A tyrosine on one of the target's helices lies in the middle of this site, with more helical surface to one side and a patch of strand and loop to the other. The target is a DNA topoisomerase (ATP-hydrolyzing) from an unclassified Streptomyces, possibly just one domain, and the binder is a 125-residue nanobody. All structures and outcomes here are computed, so every binding effect is a prediction rather than a measurement.

Target sequence: MSLTDKRPERPVRYHHTDGLRAYVAHLNPYPPSLVHSPAIAFESENEDQTIFAQVAMQWNTWPPGELRSFANSTRTHEGGAHEQGFRTALTDLVNDYARRQRHLSADDEDITAEAAHEGLTAVVSVKLARPVFEGSTRTRLSNPEADAYVQKVVRQHLTDWLDHHPHDAAAIIRHILNSSTGRGME

Starting nanobody: QVQLVESGGGLVQTGGSLRLSCAASGRTFSKDNMGWFRQAPGKEREFVSSIFWTKRFTFYANSVKGRFTISRDNAKNTVYLQMNSLKAEDTAVYYCAAAPEVSPFMDEPHAYDYWGQGTQVTVSS

This is the structural model for those sequences.
Amino acid sequence: MSLTDKRPERPVRYHHTDGLRAYVAHLNPYPPSLVHSPAIAFESENEDQTIFAQVAMQWNTWPPGELRSFANSTRTHEGGAHEQGFRTALTDLVNDYARRQRHLSADDEDITAEAAHEGLTAVVSVKLARPVFEGSTRTRLSNPEADAYVQKVVRQHLTDWLDHHPHDAAAIIRHILNSSTGRGME
Amino acid sequence: QVQLVESGGGLVQTGGSLRLSCAASGRTFSKDNMGWFRQAPGKEREFVSSIFWTKRFTFYANSVKGRFTISRDNAKNTVYLQMNSLKAEDTAVYYCAAAPEVSPFMDEPHAYDYWGQGTQVTVSS
């Protein structure tokens, strides 16, 4: 007889990023339109194990992408702090990378959030012990630590990924910049 | 009334094989994501395998990868788990589960809305 006595702390789930990659691929089923393959995916837990973040993303040229988010494995239909953290970090990081790699010169305008997200299919998941929801259907995550931690995870892991995948990173930046050029017609 | 009914469990020697079936009724599960979970005495229910309704993606727990194969027959509203090279640690009650929506968390029990009553698998030397 073996008994494992685990004290319940919070609904923290560890799993490999395979599920997130498959979900992104499910949402974006047209391989010829993919800017890069496979989908970018990463996960991280903070030191005191109070928040766990998982992110997957993939750009395509068609159709329009979408961002989906989850808190404790439940869809956050109205988004919230974790989505905001992702959007902020992604836009900043894409601009930083594009300038560092000289895809943008000093005279060029920054890439807008809209351009950075053009054709982007992304999933952002956080697990935390005390989620706080608001909104008309109580499906918008309001925990400010989710914003901060998602930003940290995205800045750290996506920067590393772009640096180690220069061919795919260049394809992503070219796609985004082509979208910015077309956006001038709005 | 939705029902998931597992069958094919039993007693088998180490190294042997079993094929579990999960017949679904009460609704069409052809667009549901299906999973297998197991629970040994004194342990929490754990993920074994899952399959998306498109059949394009399958997932396996590390402990069963290479030995177990999930498949589905949408015309028969049935999902299968072929279990080969069985080990004593595979002894458990095996549960079939269904989720109406695709989720990145198919390895988590709360992603599933419907559950079967389970079938016992016992692996002995």

Numbering is sequential along each chain, not by an antibody scheme. The nanobody's CDR2 lies along the target helix around Ala22 and His26, while CDR3 crosses Tyr23 toward Phe70, Ser73 and Lys127. The starting design is the first lead.

The S103W/F105E mutant is predicted to be a worse binder than the current lead. In CDR3, Ser103 only grazes the target's Tyr23, whereas Trp103 rests on Gly19 and Tyr23 and makes a backbone hydrogen bond to Lys127. Phe105 covers the target's Phe70, Ser73 and Ser125, but Glu105 keeps only Phe70. The binder also docks differently, and the new contacts apparently do not offset the losses.

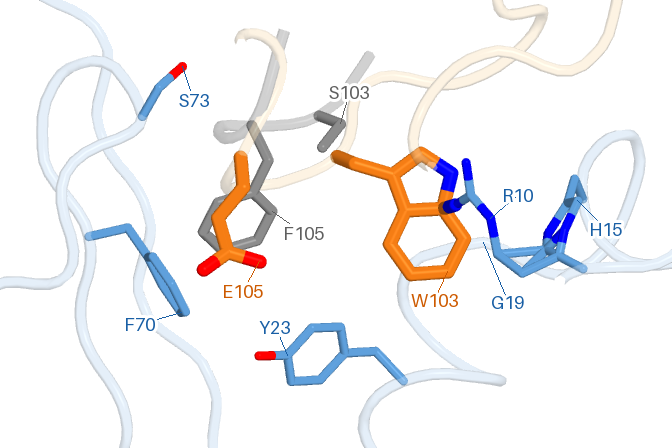
S103W and F105E near target Gly19, Tyr23, Phe70 and Ser73, with the old binder overlaid on the new pose; old side chains are gray, new ones orange and target residues blue. Only one of the repeated predictions is pictured each time, with dashes for its possible hydrogen bonds; a bond that most other predictions lack is treated as absent in the text.

One would expect the F57Y mutant to bind about as tightly as the current lead. Phe57 in CDR2 touches the target's Ala22 and Ala25, and Tyr57 keeps Ala22 in a shifted pose. The added hydroxyl seems tolerated, but the lead stays as it is.

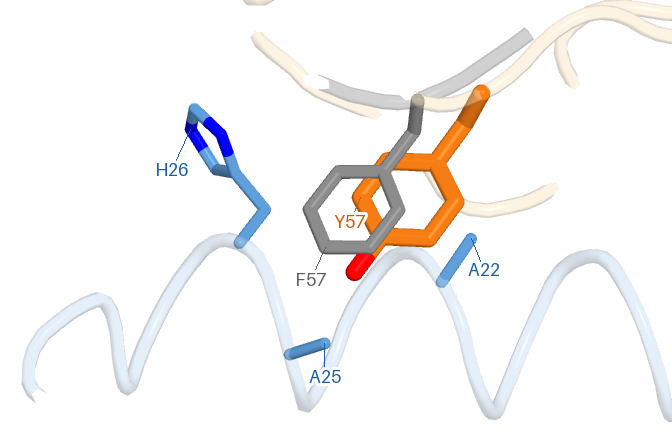
F57Y beside target Ala22, Ala25 and His26.

Grafting D107S onto the current lead greatly loosens its predicted grip. Asp107 in CDR3 leans on the target's His15, and with serine the model finds no reliable placement for the binder. The carboxylate may suit the histidine or help shape the loop.

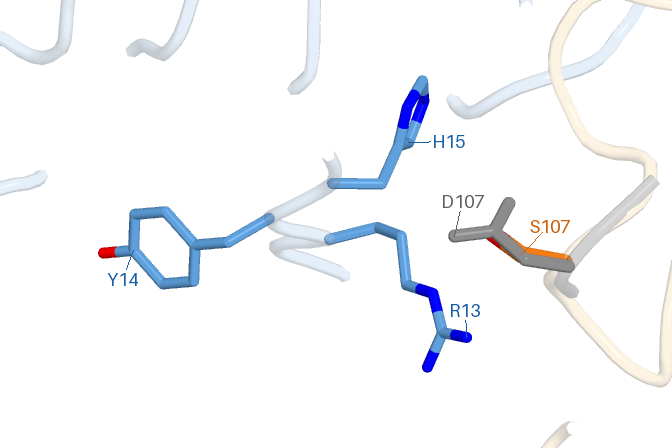
D107S near target Arg13, Tyr14 and His15, with the mutant overlaid on the earlier pose.

The F52L/F105Y mutant is modelled as a far worse binder than the current lead. Phe52 in CDR2 sits on the target's Ala22, and Phe105 on the Phe70 patch. Both changes look conservative, yet the docking becomes uncertain, and neither can be blamed individually.

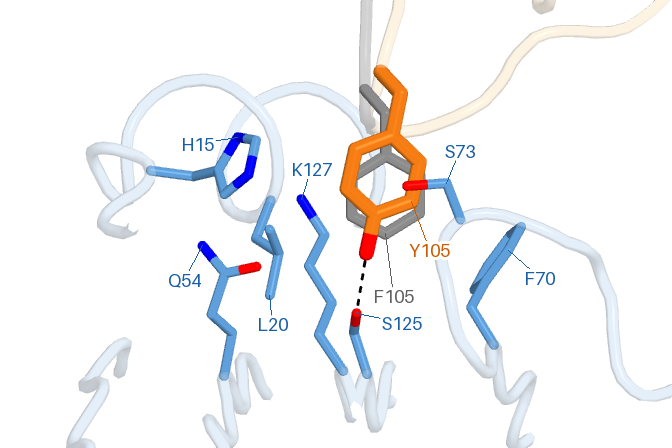
F105Y among target residues including Phe70, Ser73, Ser125 and Lys127.

With P104N and D107V, one would expect much weaker binding than with the current lead. Pro104 nestles among the target's Leu20, Tyr23 and Phe70, and no dependable complex emerges once it and Asp107 are replaced. Asparagine is more polar and flexible than proline, plausibly a poor match for this greasy hollow, though losing Asp107 could suffice.

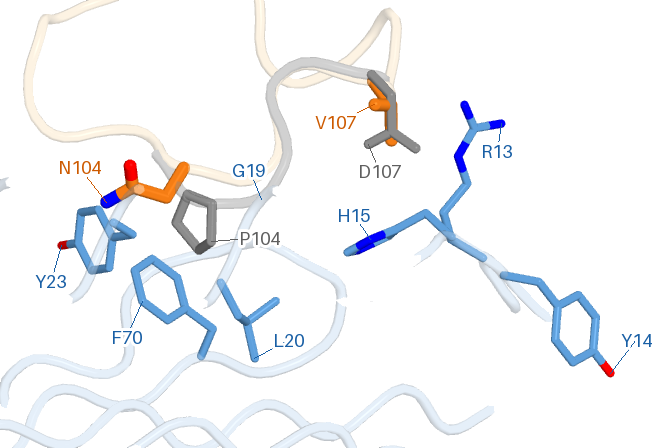
P104N and D107V near target His15, Leu20, Tyr23 and Phe70, with the mutant overlaid on the earlier pose.

Adding F52I and F105D to the current lead loosens its computed grip. The binder gives up the rings that meet the target's Ala22 and Phe70, and its position can no longer be trusted. A short, charged aspartate is probably a poor substitute on a partly aromatic patch, but the isoleucine may contribute too.

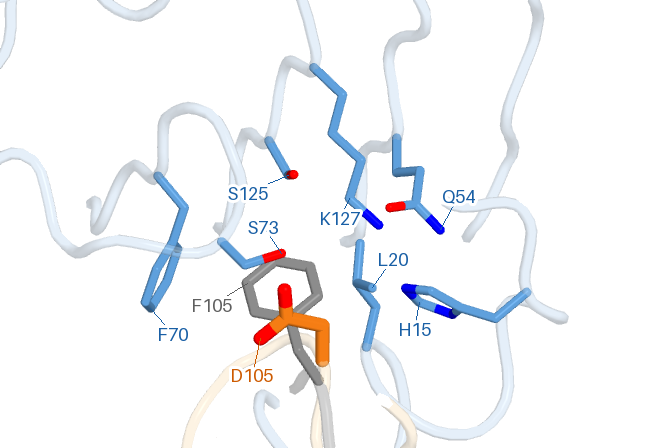
F105D near target Phe70, Ser73, Ser125 and Lys127, with the mutant overlaid on the earlier pose.

The S103H/F105L mutant comes out as a far worse predicted binder than the current lead, with no convincing docked structure. Leucine keeps binder position 105 hydrophobic but lacks the flat face Phe105 offers the target's Phe70. Histidine meanwhile adds bulk near the target's Tyr23, so either change could be responsible.

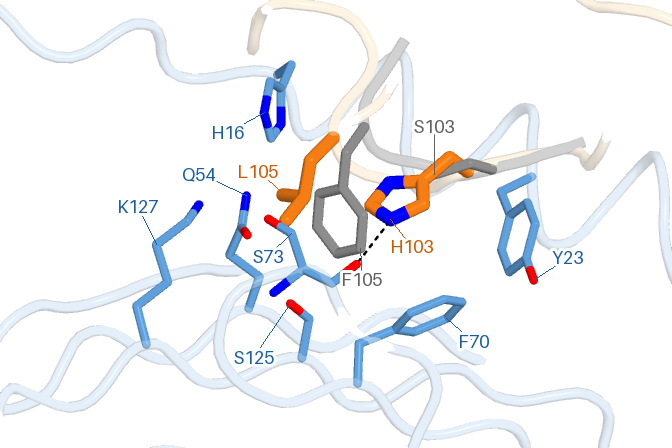
S103H and F105L near target Tyr23, Phe70, Ser73 and Ser125.

The F52R/E108S mutant is expected to bind far more weakly than the current lead. Glu108 in CDR3 hydrogen-bonds to the target's Ser73 and forms a salt bridge with Lys127, which serine cannot reproduce. Arg52 brings a charge to the spot facing the target's nonpolar Ala22. Both are plausible costs, and the binding mode is left unresolved.

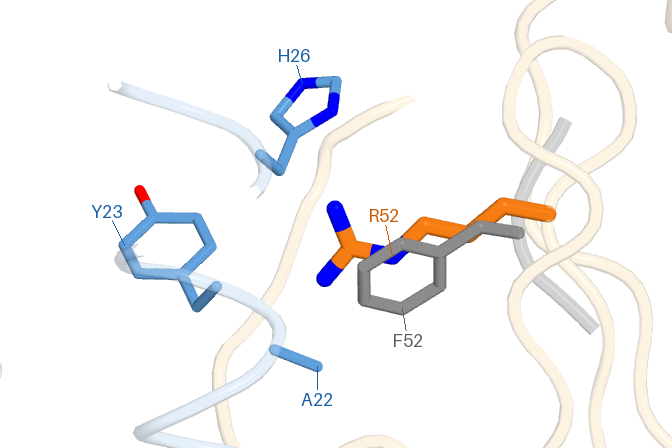
F52R near target Ala22, Tyr23 and His26, with the mutant overlaid on the earlier pose.

Putting F59N into the current lead sharply weakens its modelled hold. Phe59, at the edge of CDR2, lies across the target's Asp18, Gly19 and Ala22, and without it no credible pose remains. Glycine and alanine leave a shallow stretch of helix that a broad ring probably covers much better than a small amide.

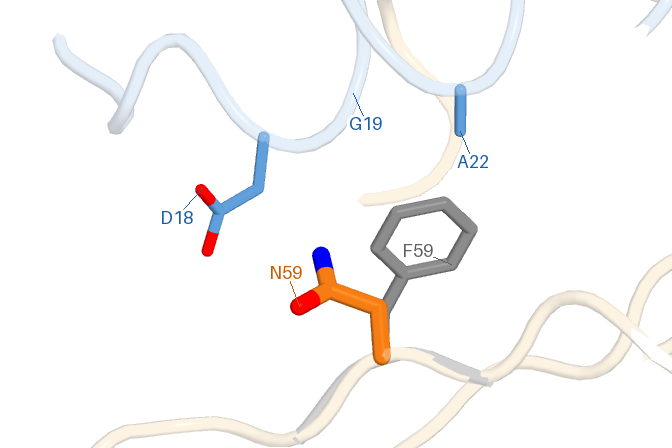
F59N near target Asp18, Gly19 and Ala22, with the mutant overlaid on the earlier pose.

The F57Y/M106Y mutant is predicted to be a better binder than the current lead. Tyr57 again touches just the target's Ala22. Met106 in CDR3 has no consistent partner, whereas Tyr106 lies against the target's Asp18 and Gly19 and hydrogen-bonds to Asp18. Since F57Y alone is neutral, the gain likely comes from Tyr106, which combines a flat ring with a polar tip. Both changes carry forward.

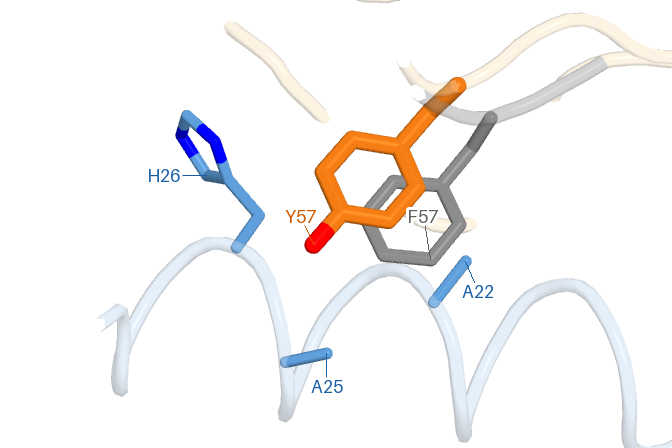
F57Y alongside target Ala22, Ala25 and His26.

One would expect the F52M/K55L mutant to bind more tightly than the current lead. Met52 preserves the contact with the target's Ala22, so a ring is not essential there. Lys55 in CDR2 makes no lasting contact, while Leu55 reaches the target's Ala25, a natural nonpolar pairing. Their shares of the gain cannot be separated, and both join the lead.

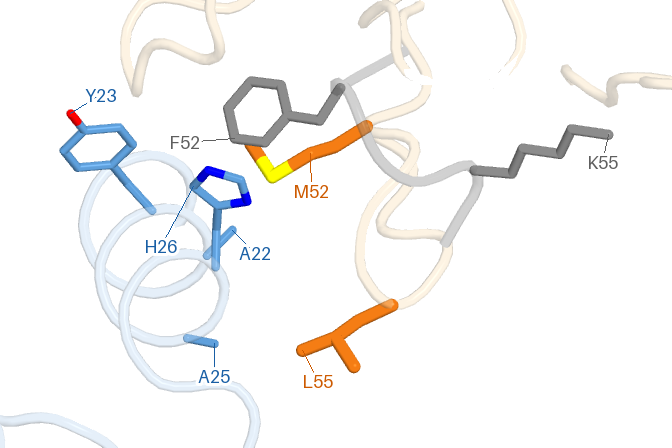
F52M and K55L beside target Ala22, Tyr23, Ala25 and His26.

Grafting V102F and P104V onto the current lead greatly loosens its predicted grip. Val102 in CDR3 fits against the target's Tyr23 and His26, with Pro104 in the neighboring hollow, and the mutant has no trustworthy pose. Phenylalanine may crowd the helix, or the loop may need proline's rigidity.

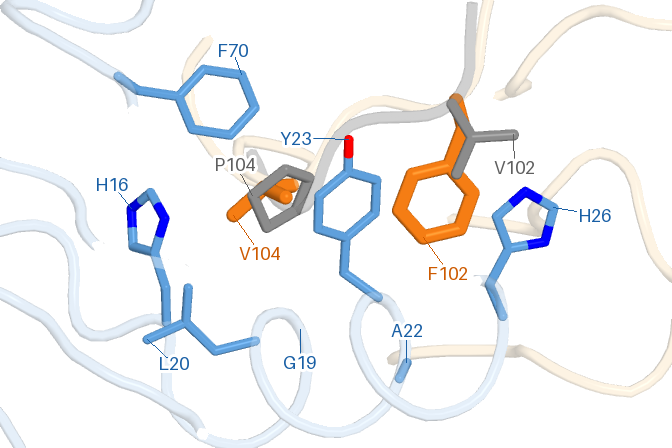
V102F and P104V near target Leu20, Tyr23, His26 and Phe70.

The F105N mutant is a far worse binder than the current lead in the model. Asn105 keeps the target's Ser73 but loses Phe70 and Ser125, and the binder's Tyr106 no longer packs against Asp18. This single change suggests that the phenyl ring both covers its own patch and steadies its neighbor.

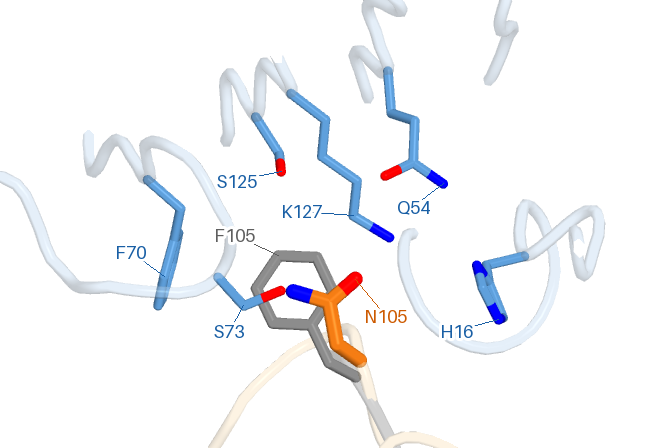
F105N near target Phe70, Ser73, Ser125 and Lys127.

The P100A mutant is expected to bind about as tightly as the current lead. Neither residue at this CDR3 position engages the target consistently. The pose shifts and the binder's Phe59 slips off the target's Ala22, at no clear cost. The lead keeps Pro100.

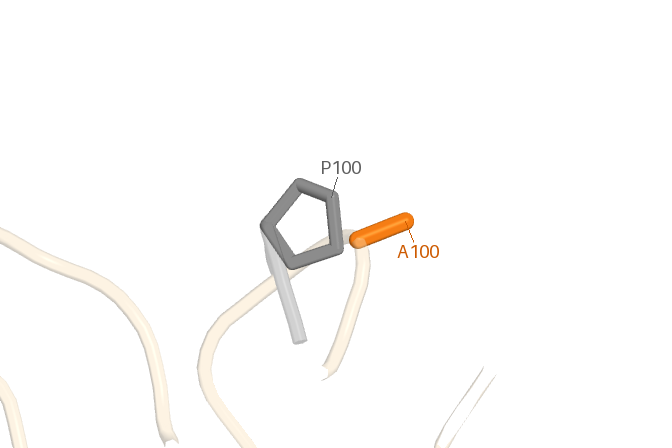
P100A, with no target residue close enough to draw.

Adding N33D and T54S to the current lead improves its computed grip. Position 33 in CDR1 has no steady target contact before or after. In the lead, Thr54 in CDR2 touches and hydrogen-bonds to the target's His26; Ser54 holds neither contact here, while Met52 now reaches that histidine. Repacking around His26 may help, but the contacts do not clearly explain the gain. Both changes are kept.

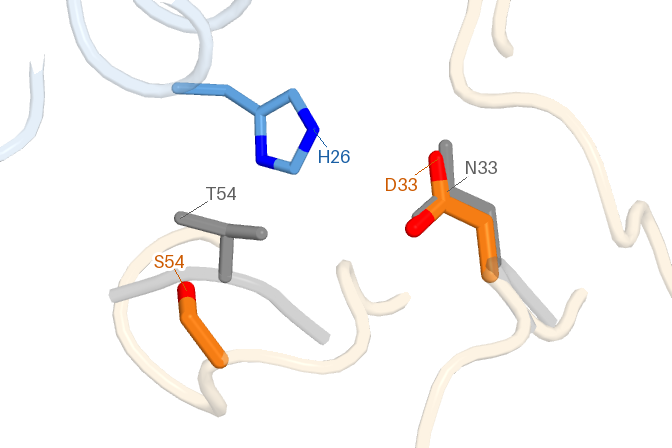
N33D and T54S, with target His26.

The A111I mutant is predicted to be a better binder than the current lead. Neither alanine nor isoleucine at this CDR3 position has a regular target partner, and the binder's His110 stops packing against the target's Ser73. The contacts offer no explanation, though an effect on loop shape is possible. The change is kept.

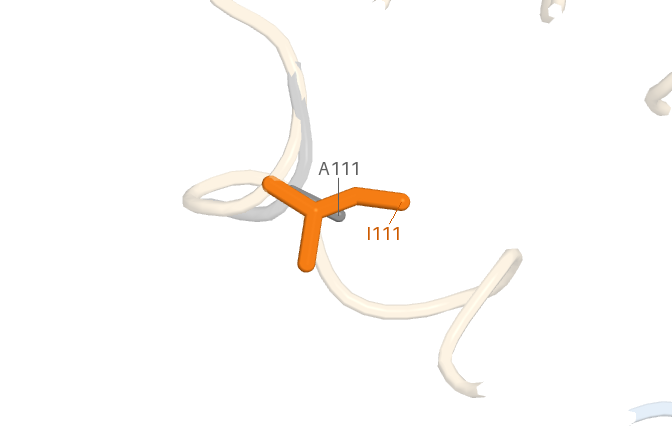
A111I, with the old binder overlaid on the new pose and no target residue close enough to draw.

This last mutant is the best design overall, carrying N33D, F52M, T54S, K55L, F57Y, M106Y and A111I. It is predicted to bind far better than the start, with a confidently modelled interface in which Ser54 does hydrogen-bond to the target's His26 and Tyr57 touches both Ala22 and Ala25.

Final nanobody: QVQLVESGGGLVQTGGSLRLSCAASGRTFSKDDMGWFRQAPGKEREFVSSIMWSLRYTFYANSVKGRFTISRDNAKNTVYLQMNSLKAEDTAVYYCAAAPEVSPFYDEPHIYDYWGQGTQVTVSS

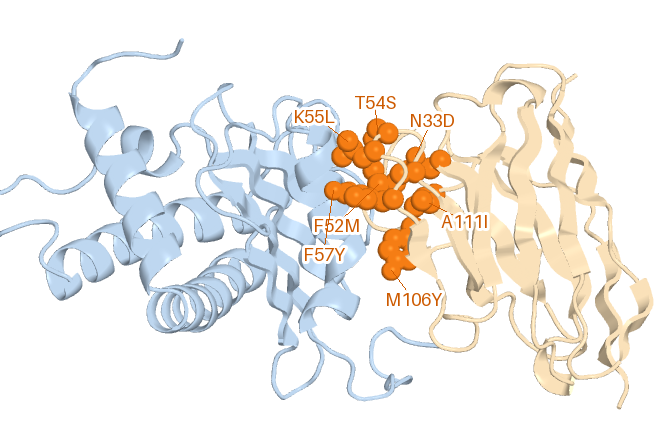
The final complex, with the target pale blue, the binder pale orange and side chains that differ from the start as orange spheres.

For this target, the predictions favor broad, mostly nonpolar cover of the helix from Asp18 to His26. On the binder, that means a ring at 59 over Gly19, methionine at 52 and leucine at 55 against the two alanines, either phenylalanine or tyrosine at 57, and Trp53 against His26. In CDR3, they favor compact Val102 and Pro104 around the target's Tyr23, and phenylalanine at 105 against Phe70. Polar groups fit where they have partners: Tyr106 with the target's Asp18, and Glu108 with Ser73 and Lys127.

The clearest changes to avoid are small polar replacements for Phe59 or Phe105, and serine in place of Asp107, even though that aspartate has no steady contact in the final complex. Replacing Val102, Pro104 or Glu108, or enlarging Ser103, also looks risky, although those changes are only tested in pairs.